# An antibody Fv against a nuclear transport factor 2 family protein

The target is a nuclear transport factor 2 family protein from Sphingobacteriaceae, possibly a single domain of it.

Target sequence: MKLNLLRFVFLSCLSMLTLTAQAQKIDKEFRSFYKGLQRNIETDRVEAITNIVHFPLQTIYWVDELNNLSEEEKRDGLLESEDFDRYRSVIFNEDVKRIIPRRQVEQVQQIDIESSGDYYKKLAELIDPGSTLLELYCQYGEYDTVGDNYFAFVFGKVNGEYRILAYYTDTRVKE

Starting Fv: VH: DVQLQESGPSLVKPSQTLSLTCSVTGDSKSAGLWSWIRKFPGNRLEYMGYVNPSGGVGYNPSLKSRISITRDTSKNQYYLDLNSVTTEDTATYYCANDDLLYWGQGTLVTVSA VL: DIVLTQSPATLSVTPGNSVSLSCRASQSVAEYLHWYQQKSHESPRLLIKFASELVSGIPSRFSGSGSGTDFTLSINSVETEDFGMYFCQQGLVFPYTFGGGTKLEIK

Folding the sequences together gives this model.
Amino acid sequence: MKLNLLRFVFLSCLSMLTLTAQAQKIDKEFRSFYKGLQRNIETDRVEAITNIVHFPLQTIYWVDELNNLSEEEKRDGLLESEDFDRYRSVIFNEDVKRIIPRRQVEQVQQIDIESSGDYYKKLAELIDPGSTLLELYCQYGEYDTVGDNYFAFVFGKVNGEYRILAYYTDTRVKE
Amino acid sequence: DVQLQESGPSLVKPSQTLSLTCSVTGDSKSAGLWSWIRKFPGNRLEYMGYVNPSGGVGYNPSLKSRISITRDTSKNQYYLDLNSVTTEDTATYYCANDDLLYWGQGTLVTVSA
Amino acid sequence: DIVLTQSPATLSVTPGNSVSLSCRASQSVAEYLHWYQQKSHESPRLLIKFASELVSGIPSRFSGSGSGTDFTLSINSVETEDFGMYFCQQGLVFPYTFGGGTKLEIK
């Protein structure tokens, strides 16, 4: 009886831990962060947006080409805080300002880092232990045609606070 | 415009791995979100999963331990692997891009001994 | 998973008449509800995205309405080329799901 009771408690704890880990969802803290981001983008609050960006900000174009990029090209894809003002409008452009304020938080997806490529594994080195990467991928159409334009923002918790870690699209941020 | 075409075996034995390729032509920048969908006999559609432009994947939990979606951008090809198939995996398989705007023609895969 | 229930399962109509197809979600999907047409031996074709946005190149006789849980696809003056299957799909909460379909057939 004593051994069976200990075994039962141990199994119950493991089941709860595994279910919690497998059922990770958008938490309340991220929902608050996201609502704030939407408001700041809609009202063009430059300083508030800048304060939630992690520097260096990852902006590598053609993410799946990461292994084919030179070291210089990889460095050019990282935006430091000193350069952000120069390139901010390329990232937070008119499409981002139009789309994100209306995009439901349920569209943000948790990234399965183990199943994903090197891009996400490298970003995962930045975030707090036991936390995850979250991505908002937005695909949208152009006027009078069905577009194939897209952008994405990747988020993660760094030192207890959610930050923008990366932005990508089909074009380079730095020309 | 973008053209998508599925290819692979039309007959797979139970317990084997179903492997399909989606080939993209007509657009050198088809870098959008890439999906696999299947249609069972009886017109039931199932969204299987995706790979995004950055190499991130999302899989339907009903397929979680059996599915793998990968890509080779140098060949402009996207792949579906479904392990340990049963007769219940018999379906027409489609690849799709750009928020399910562009679909391949579909390929019927029969799982039978 | 969000269940989408389409009704009716089959709808018989004489060309020239107008019809409405229903899709009901088990929980709110906001406006993230899309409509597809699939004719025999063809791939699905996106008609309406985000409940009411007509896709470029789709005839204006197609329209969509609704939000939350109740959605309608309307076809004004059905043409012979419109017969086939119609599916709704929710794109808000992963995994995305499809309705069981409505077959539109000639009467």

The site includes an aromatic patch, formed by strand residues Y137, Y150 and Y168 with helical Y119 and Y120, which faces the heavy chain. The light chain meets a polar stretch from R103 to Q107. Binder residues are marked heavy or light and numbered sequentially along each chain; the others belong to the target.

All structures and outcomes here are computed predictions, not measurements. Each variant is made from the current lead, initially the starting Fv, and compared with it.

## Around target D144 to D148

Q: Light S56, in CDR-L2, only grazes D144. Is the light S56R variant predicted to be the better binder?

A: No, it is predicted comparable, and the lead stays. The arginine rests against D144, and elsewhere heavy K64 gains a salt bridge to D112. An opposite charge beside this aspartate apparently adds little.

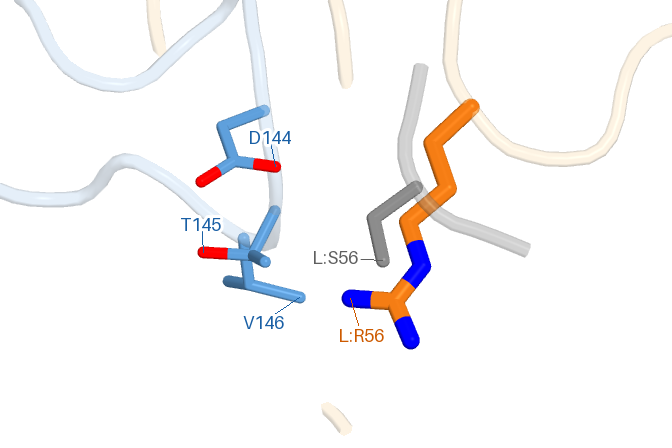
Light S56R with target D144, T145 and V146; in close-ups the old side chain is gray, the new one orange and the target's residues blue. In every panel, a dashed line is a polar contact in that particular model; the description keeps to bonds found in a majority of the models.

Q: Heavy L101, in CDR-H3, lies against V146. Would you tag heavy L101Q as better, worse or a tie?

A: A predicted tie, so leucine stays. Glutamine makes no lasting contact with the target, which suggests that the hydrophobic touch on V146 is dispensable.

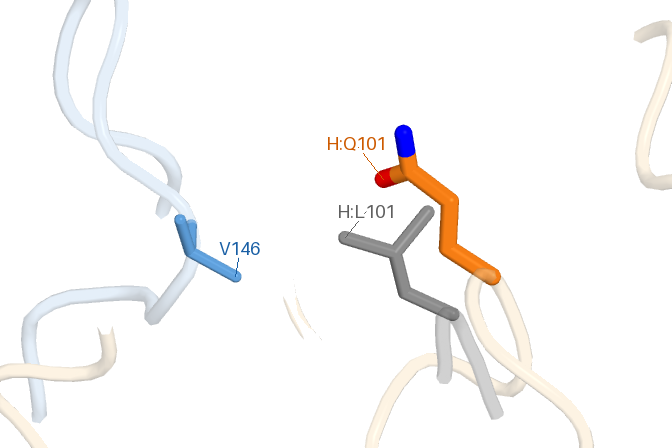
Heavy L101Q with target V146.

Q: Take the same leucine against V146. Is binding impaired by heavy L101Y?

A: Yes, severely, in the prediction. Tyrosine still reaches V146, but the pose shifts. The backbone hydrogen bond to Y137 passes from heavy L33 to heavy G32, and heavy P53 leaves Y168. Since glutamine is tolerated, the likely trouble is accommodating a bulky, rigid ring.

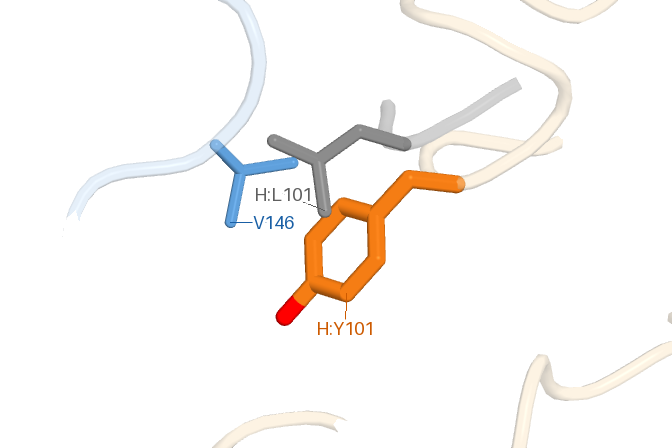
Heavy L101Y with target V146.

Q: Heavy D98, also in CDR-H3, hydrogen bonds to Q139 and sits against Q139 and D148. Would heavy D98N bind any differently from the current lead?

A: Yes, it is predicted to bind more strongly, and it becomes the lead. Asparagine stays against Q139, joined by heavy D99, although the hydrogen bond and the D148 contact go. The amide keeps nearly the same shape without the charge, plausibly relieving repulsion from D148.

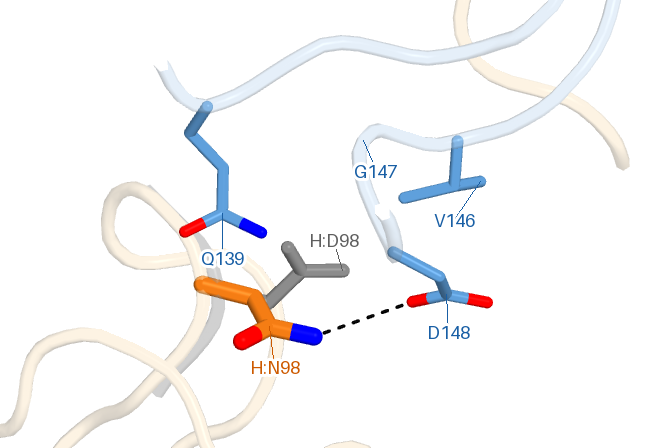
Heavy D98N with target Q139, V146, G147 and D148.

## CDR-H1 and CDR-L1

Q: Heavy G32 skims Y137, Q139 and Y150. Light Y32 lies along R103, Q104 and Q107 and hydrogen bonds to the Q104 backbone. Is heavy G32L/light Y32W predicted to be the better binder?

A: No, it is predicted far worse. Leucine reaches Q139 and D148, and heavy A31 gains contact with Y150, but tryptophan keeps only Q107. Heavy P53 leaves Y168, heavy T73 leaves D64, and light G91 loses its backbone hydrogen bond to Q107. Either enlargement could disturb the fit, and this variant cannot separate them.

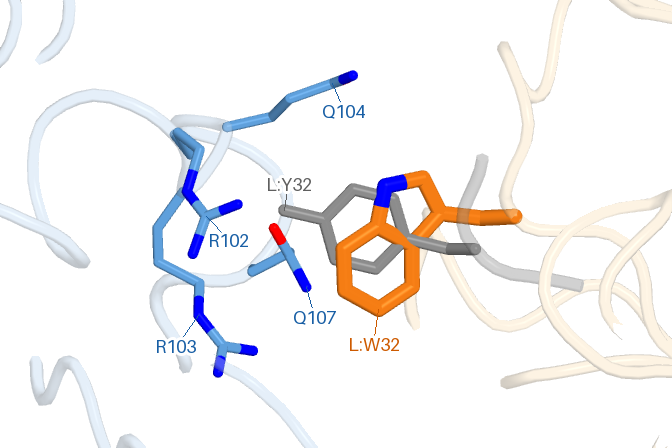
Light Y32W with target R102, R103, Q104 and Q107.

Q: Now change only that tyrosine, which spans R103, Q104 and Q107. How would you tag light Y32Q: better, worse or tie?

A: Worse, by a large predicted margin. Glutamine touches and hydrogen bonds to Q107, and light A30 meets Q104. However, light L92 loses its backbone bond to Q107, and light V93 leaves E106. Tyrosine probably suits this stretch because it combines a broad face with a hydroxyl that reaches the backbone, which neither glutamine nor tryptophan reproduces.

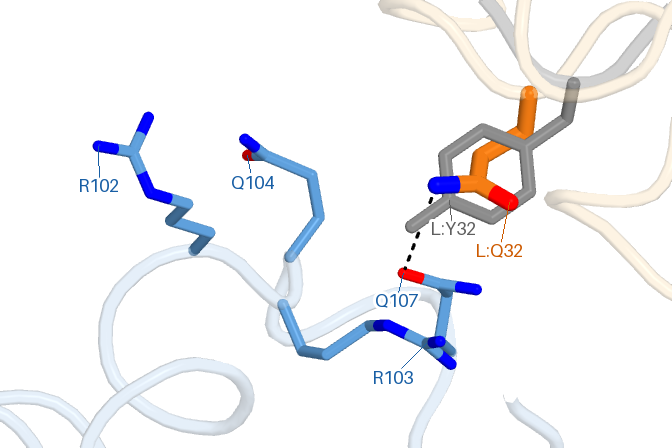
Light Y32Q with target R102, R103, Q104 and Q107.

## CDR-H2 and CDR-L3

Q: Heavy P53 nestles among Y137, Y150 and Y168. Does heavy P53L impair binding?

A: Yes, the model predicts that it does. Leucine keeps only Y150, while heavy L33 loses its backbone bond to Y137 and heavy D99 leaves Q139. Proline's compact ring seems to fit these tyrosines in a way that hydrophobicity alone cannot replace.

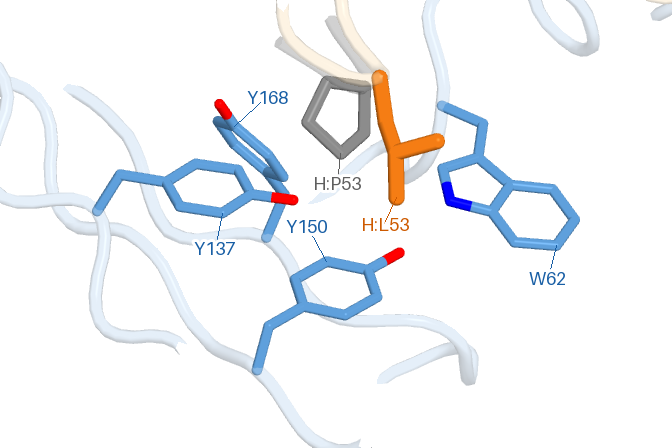
Heavy P53L with target W62, Y137, Y150 and Y168.

Q: Light L92 touches Q104 and E106, and its backbone hydrogen bonds to Q107. Would light L92K change how the Fv binds?

A: Essentially no change is predicted, and the lead stays. Lysine gives up Q104 but keeps E106 and the Q107 bond, while light Y32 gains a hydrogen bond to the R102 backbone. The position may work mainly through its main chain, which both residues supply.

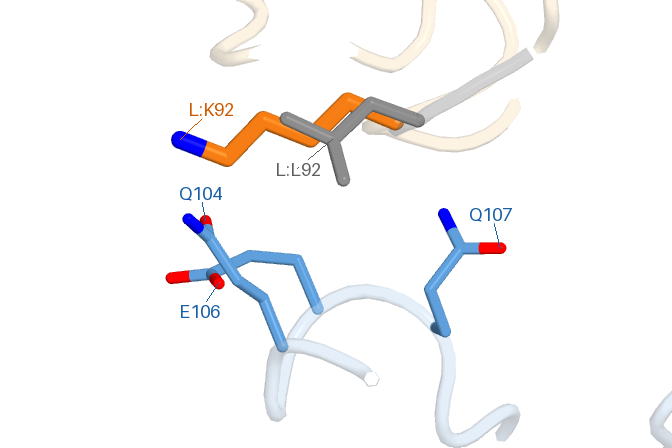
Light L92K with target Q104, E106 and Q107.

Q: Heavy G55 shares a backbone-to-backbone hydrogen bond with G117. Is heavy G55D predicted to bind better?

A: Yes, it is predicted better, and the lead now carries heavy G55D/D98N. Aspartate keeps the same bond and adds no new contact, so the contacts do not explain the gain.

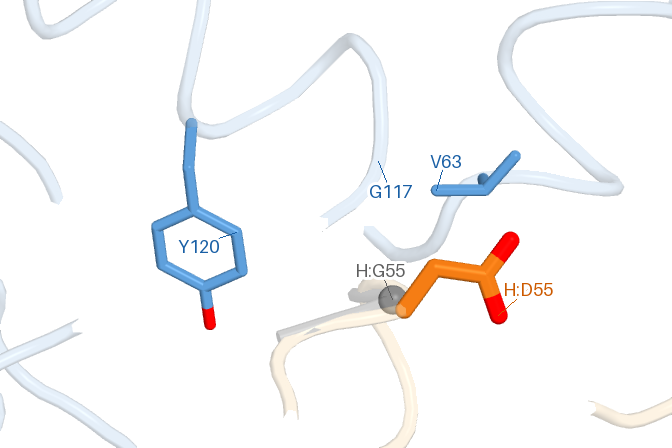
Heavy G55D with target V63, G117 and Y120.

Q: In this lead, heavy P53 still meets Y137, Y150 and Y168, and light L92 meets Q104, E106 and Q107. Is heavy P53L/light L92K better, worse or a tie?

A: Far worse, as predicted, and the model cannot place the Fv reliably enough to read contacts. The earlier single mutations make loss of proline the likelier cause, but neither has been tried alone alongside heavy D55.

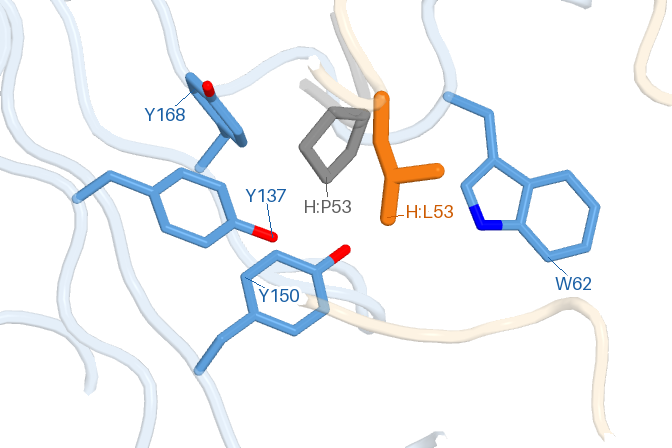
Heavy P53L with target W62, Y137, Y150 and Y168.

Q: Heavy P53H puts a different ring among Y137, Y150 and Y168. Is binding impaired?

A: Yes, the predicted loss is large. Histidine hydrogen bonds to Y137 and touches Y150, but misses Y168. Heavy L33 loses its bond to Y137, heavy N52 its packing against Y120, and heavy D99 its contact with Q139. As with leucine, a larger residue seems to unseat its neighbors.

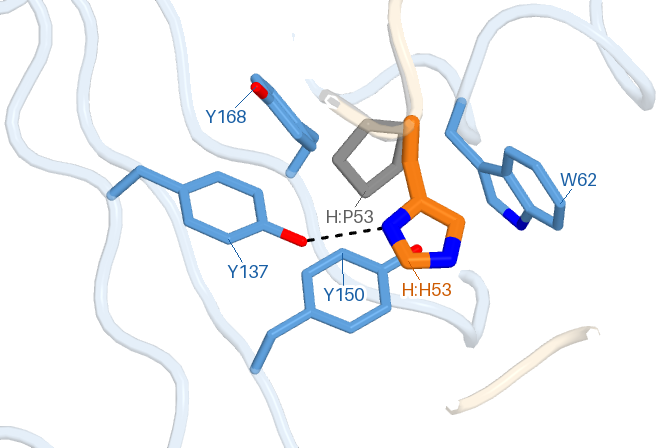
Heavy P53H with target W62, Y137, Y150 and Y168.

Q: Heavy N52 hydrogen bonds to Y120, E135 and Y168 and leans on Y120. Would heavy N52Y bind any differently?

A: No, predicted binding is essentially the same, so asparagine stays. The pose shifts, tyrosine settles against I111, E135 and Y137, and heavy S54 picks up hydrogen bonds to Y120 and Y168. New packing and the serine's bonds may offset what is lost.

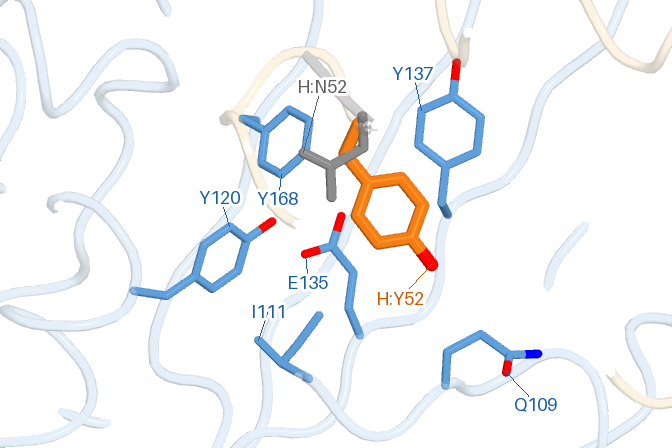
Heavy N52Y with target Q109, I111, Y120, E135, Y137 and Y168.

## Across the heavy-chain loops

Q: Heavy S28, in CDR-H1, has no consistent contact with the target. Is heavy S28N predicted to be the better binder?

A: No, it is predicted comparable and is not kept. Asparagine makes no steady contact either, so this polar exchange probably lies outside the working interface.

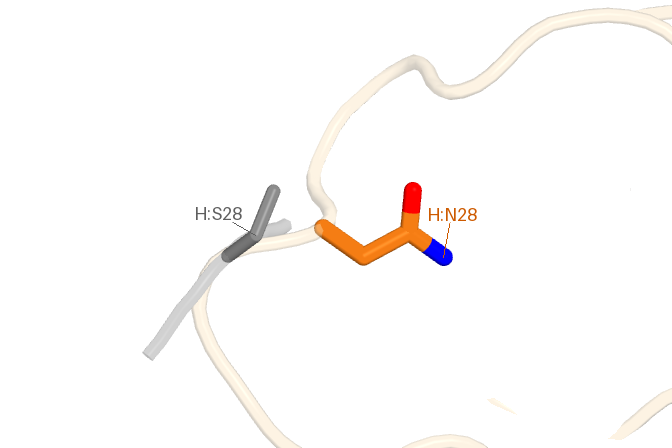
Heavy S28N, with the old binder laid onto the new pose and no target residue close enough to be drawn.

Q: Heavy V57, in CDR-H2, rests on S115, and its backbone hydrogen bonds to S116. Which tag fits heavy V57T: better, worse or tie?

A: Worse, by prediction. Threonine hydrogen bonds to both the side chain and the backbone of S115, but valine's packing and the S116 bond disappear. The residues are similar in shape, so the hydroxyl may draw the loop into a less favorable arrangement, or fail to repay the cost of shedding water.

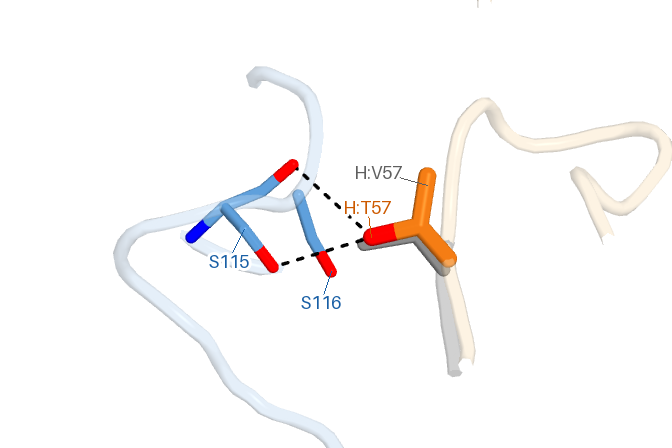
Heavy V57T with target S115 and S116.

Q: Heavy Y102, in CDR-H3, touches V146 in the current lead. Is binding impaired by heavy Y102M?

A: No, predicted binding is preserved, and the lead is unchanged. Methionine only brushes Y143. As with heavy L101Q, giving up V146 seems to cost little.

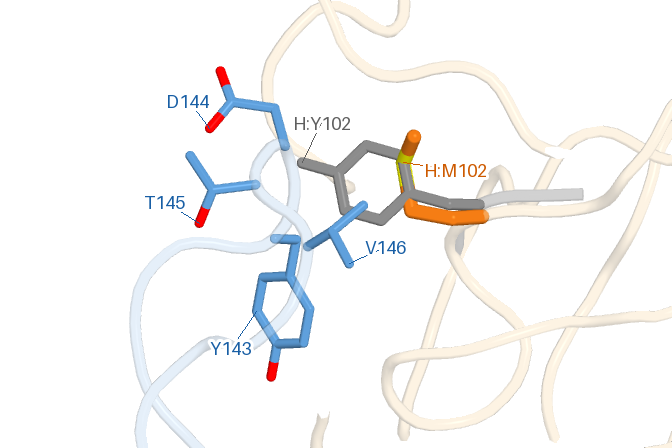
Heavy Y102M with target Y143, D144, T145 and V146.

Q: Return to heavy P53, set against Y137, Y150 and Y168. Would the flexible side chain of heavy P53M make binding any different?

A: Yes, binding is predicted to be weaker. Methionine makes only glancing contact with D64, Y137 and Y150. Again heavy L33 loses its Y137 bond, heavy N52 its Y120 packing and heavy D99 its Q139 contact. Branched, aromatic and flexible replacements all fall short, suggesting that proline's compactness and backbone restraint matter.

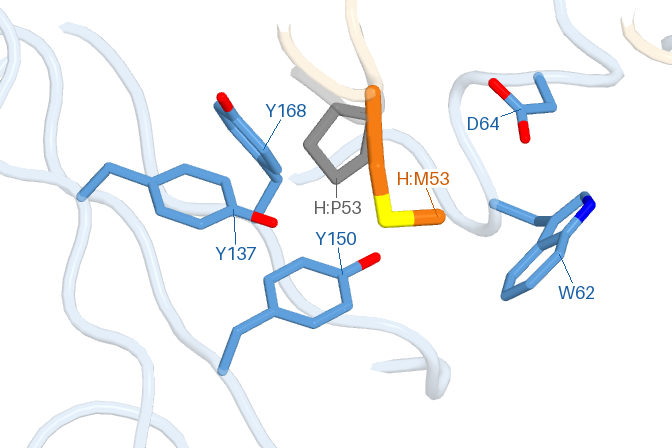
Heavy P53M with target W62, D64, Y137, Y150 and Y168.

Q: Heavy L33 lies against Y137 and hydrogen bonds to it through the backbone, while heavy S54 sits against Y119, Y120 and Y168. Is heavy L33R/S54P predicted to be the better binder?

A: Yes, it is predicted better and becomes the lead. Both new residues keep their predecessors' contacts. Heavy N52 now rests on Y137, giving up its Y120 contacts and its bond to Y168. Proline may stiffen the loop against the tyrosines, and arginine may pair well with the Y137 ring, but neither is tested alone, so the credit belongs to the pair.

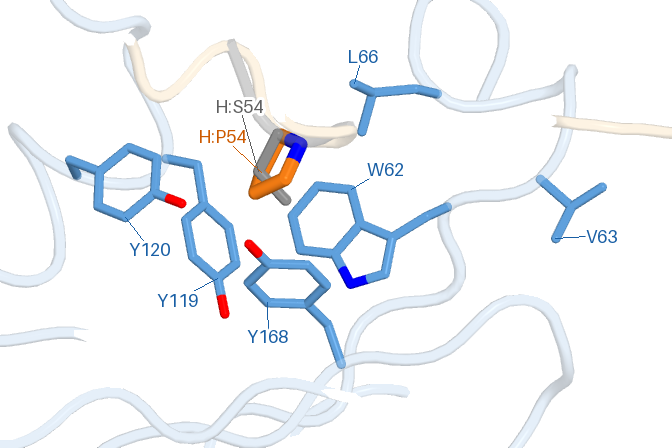
Heavy S54P with target W62, V63, L66, Y119, Y120 and Y168.

## What this target wants from a binder

The best design carries heavy L33R/S54P/G55D/D98N with the original light chain. It is predicted to bind far better than the starting Fv, with a confidently modelled interface.

Final Fv: VH: DVQLQESGPSLVKPSQTLSLTCSVTGDSKSAGRWSWIRKFPGNRLEYMGYVNPPDGVGYNPSLKSRISITRDTSKNQYYLDLNSVTTEDTATYYCANNDLLYWGQGTLVTVSA VL: DIVLTQSPATLSVTPGNSVSLSCRASQSVAEYLHWYQQKSHESPRLLIKFASELVSGIPSRFSGSGSGTDFTLSINSVETEDFGMYFCQQGLVFPYTFGGGTKLEIK

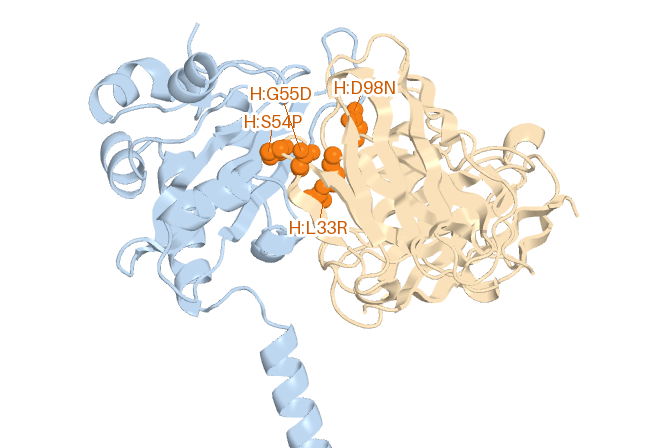
The whole final complex, with the target pale blue, the binder pale orange and side chains that differ from the start as orange spheres.

At the tyrosine patch, the predictions favor keeping heavy P53 against Y150 and Y168. They also favor heavy P54, against Y119, Y120 and Y168, together with heavy R33, whose backbone bonds to Y137. Nearby, they prefer aspartate to glycine at heavy 55 and valine to threonine at heavy 57, with main-chain bonds to G117 and S116. Beside Q139 and acidic D148, they favor neutral asparagine at heavy 98.

On the light side, the predictions favor Y32 across R103, Q104 and Q107, with the backbones of light G91 and L92 bonded to Q107. In the final model, heavy L101 and Y102 and light K49, V55 and S56 gather around E142, where light K49 forms a salt bridge, though no variant isolates the value of these contacts.

The predictions tolerate some change at heavy 28, 52 and 102 and light 56 and 92. They argue against larger residues at heavy 53, tyrosine at heavy 101, glutamine at light 32, and enlarging heavy 32 and light 32 together. A new hydrogen bond is a poor guide on its own here: several variants gain one while losing the surrounding fit, and are predicted to bind worse.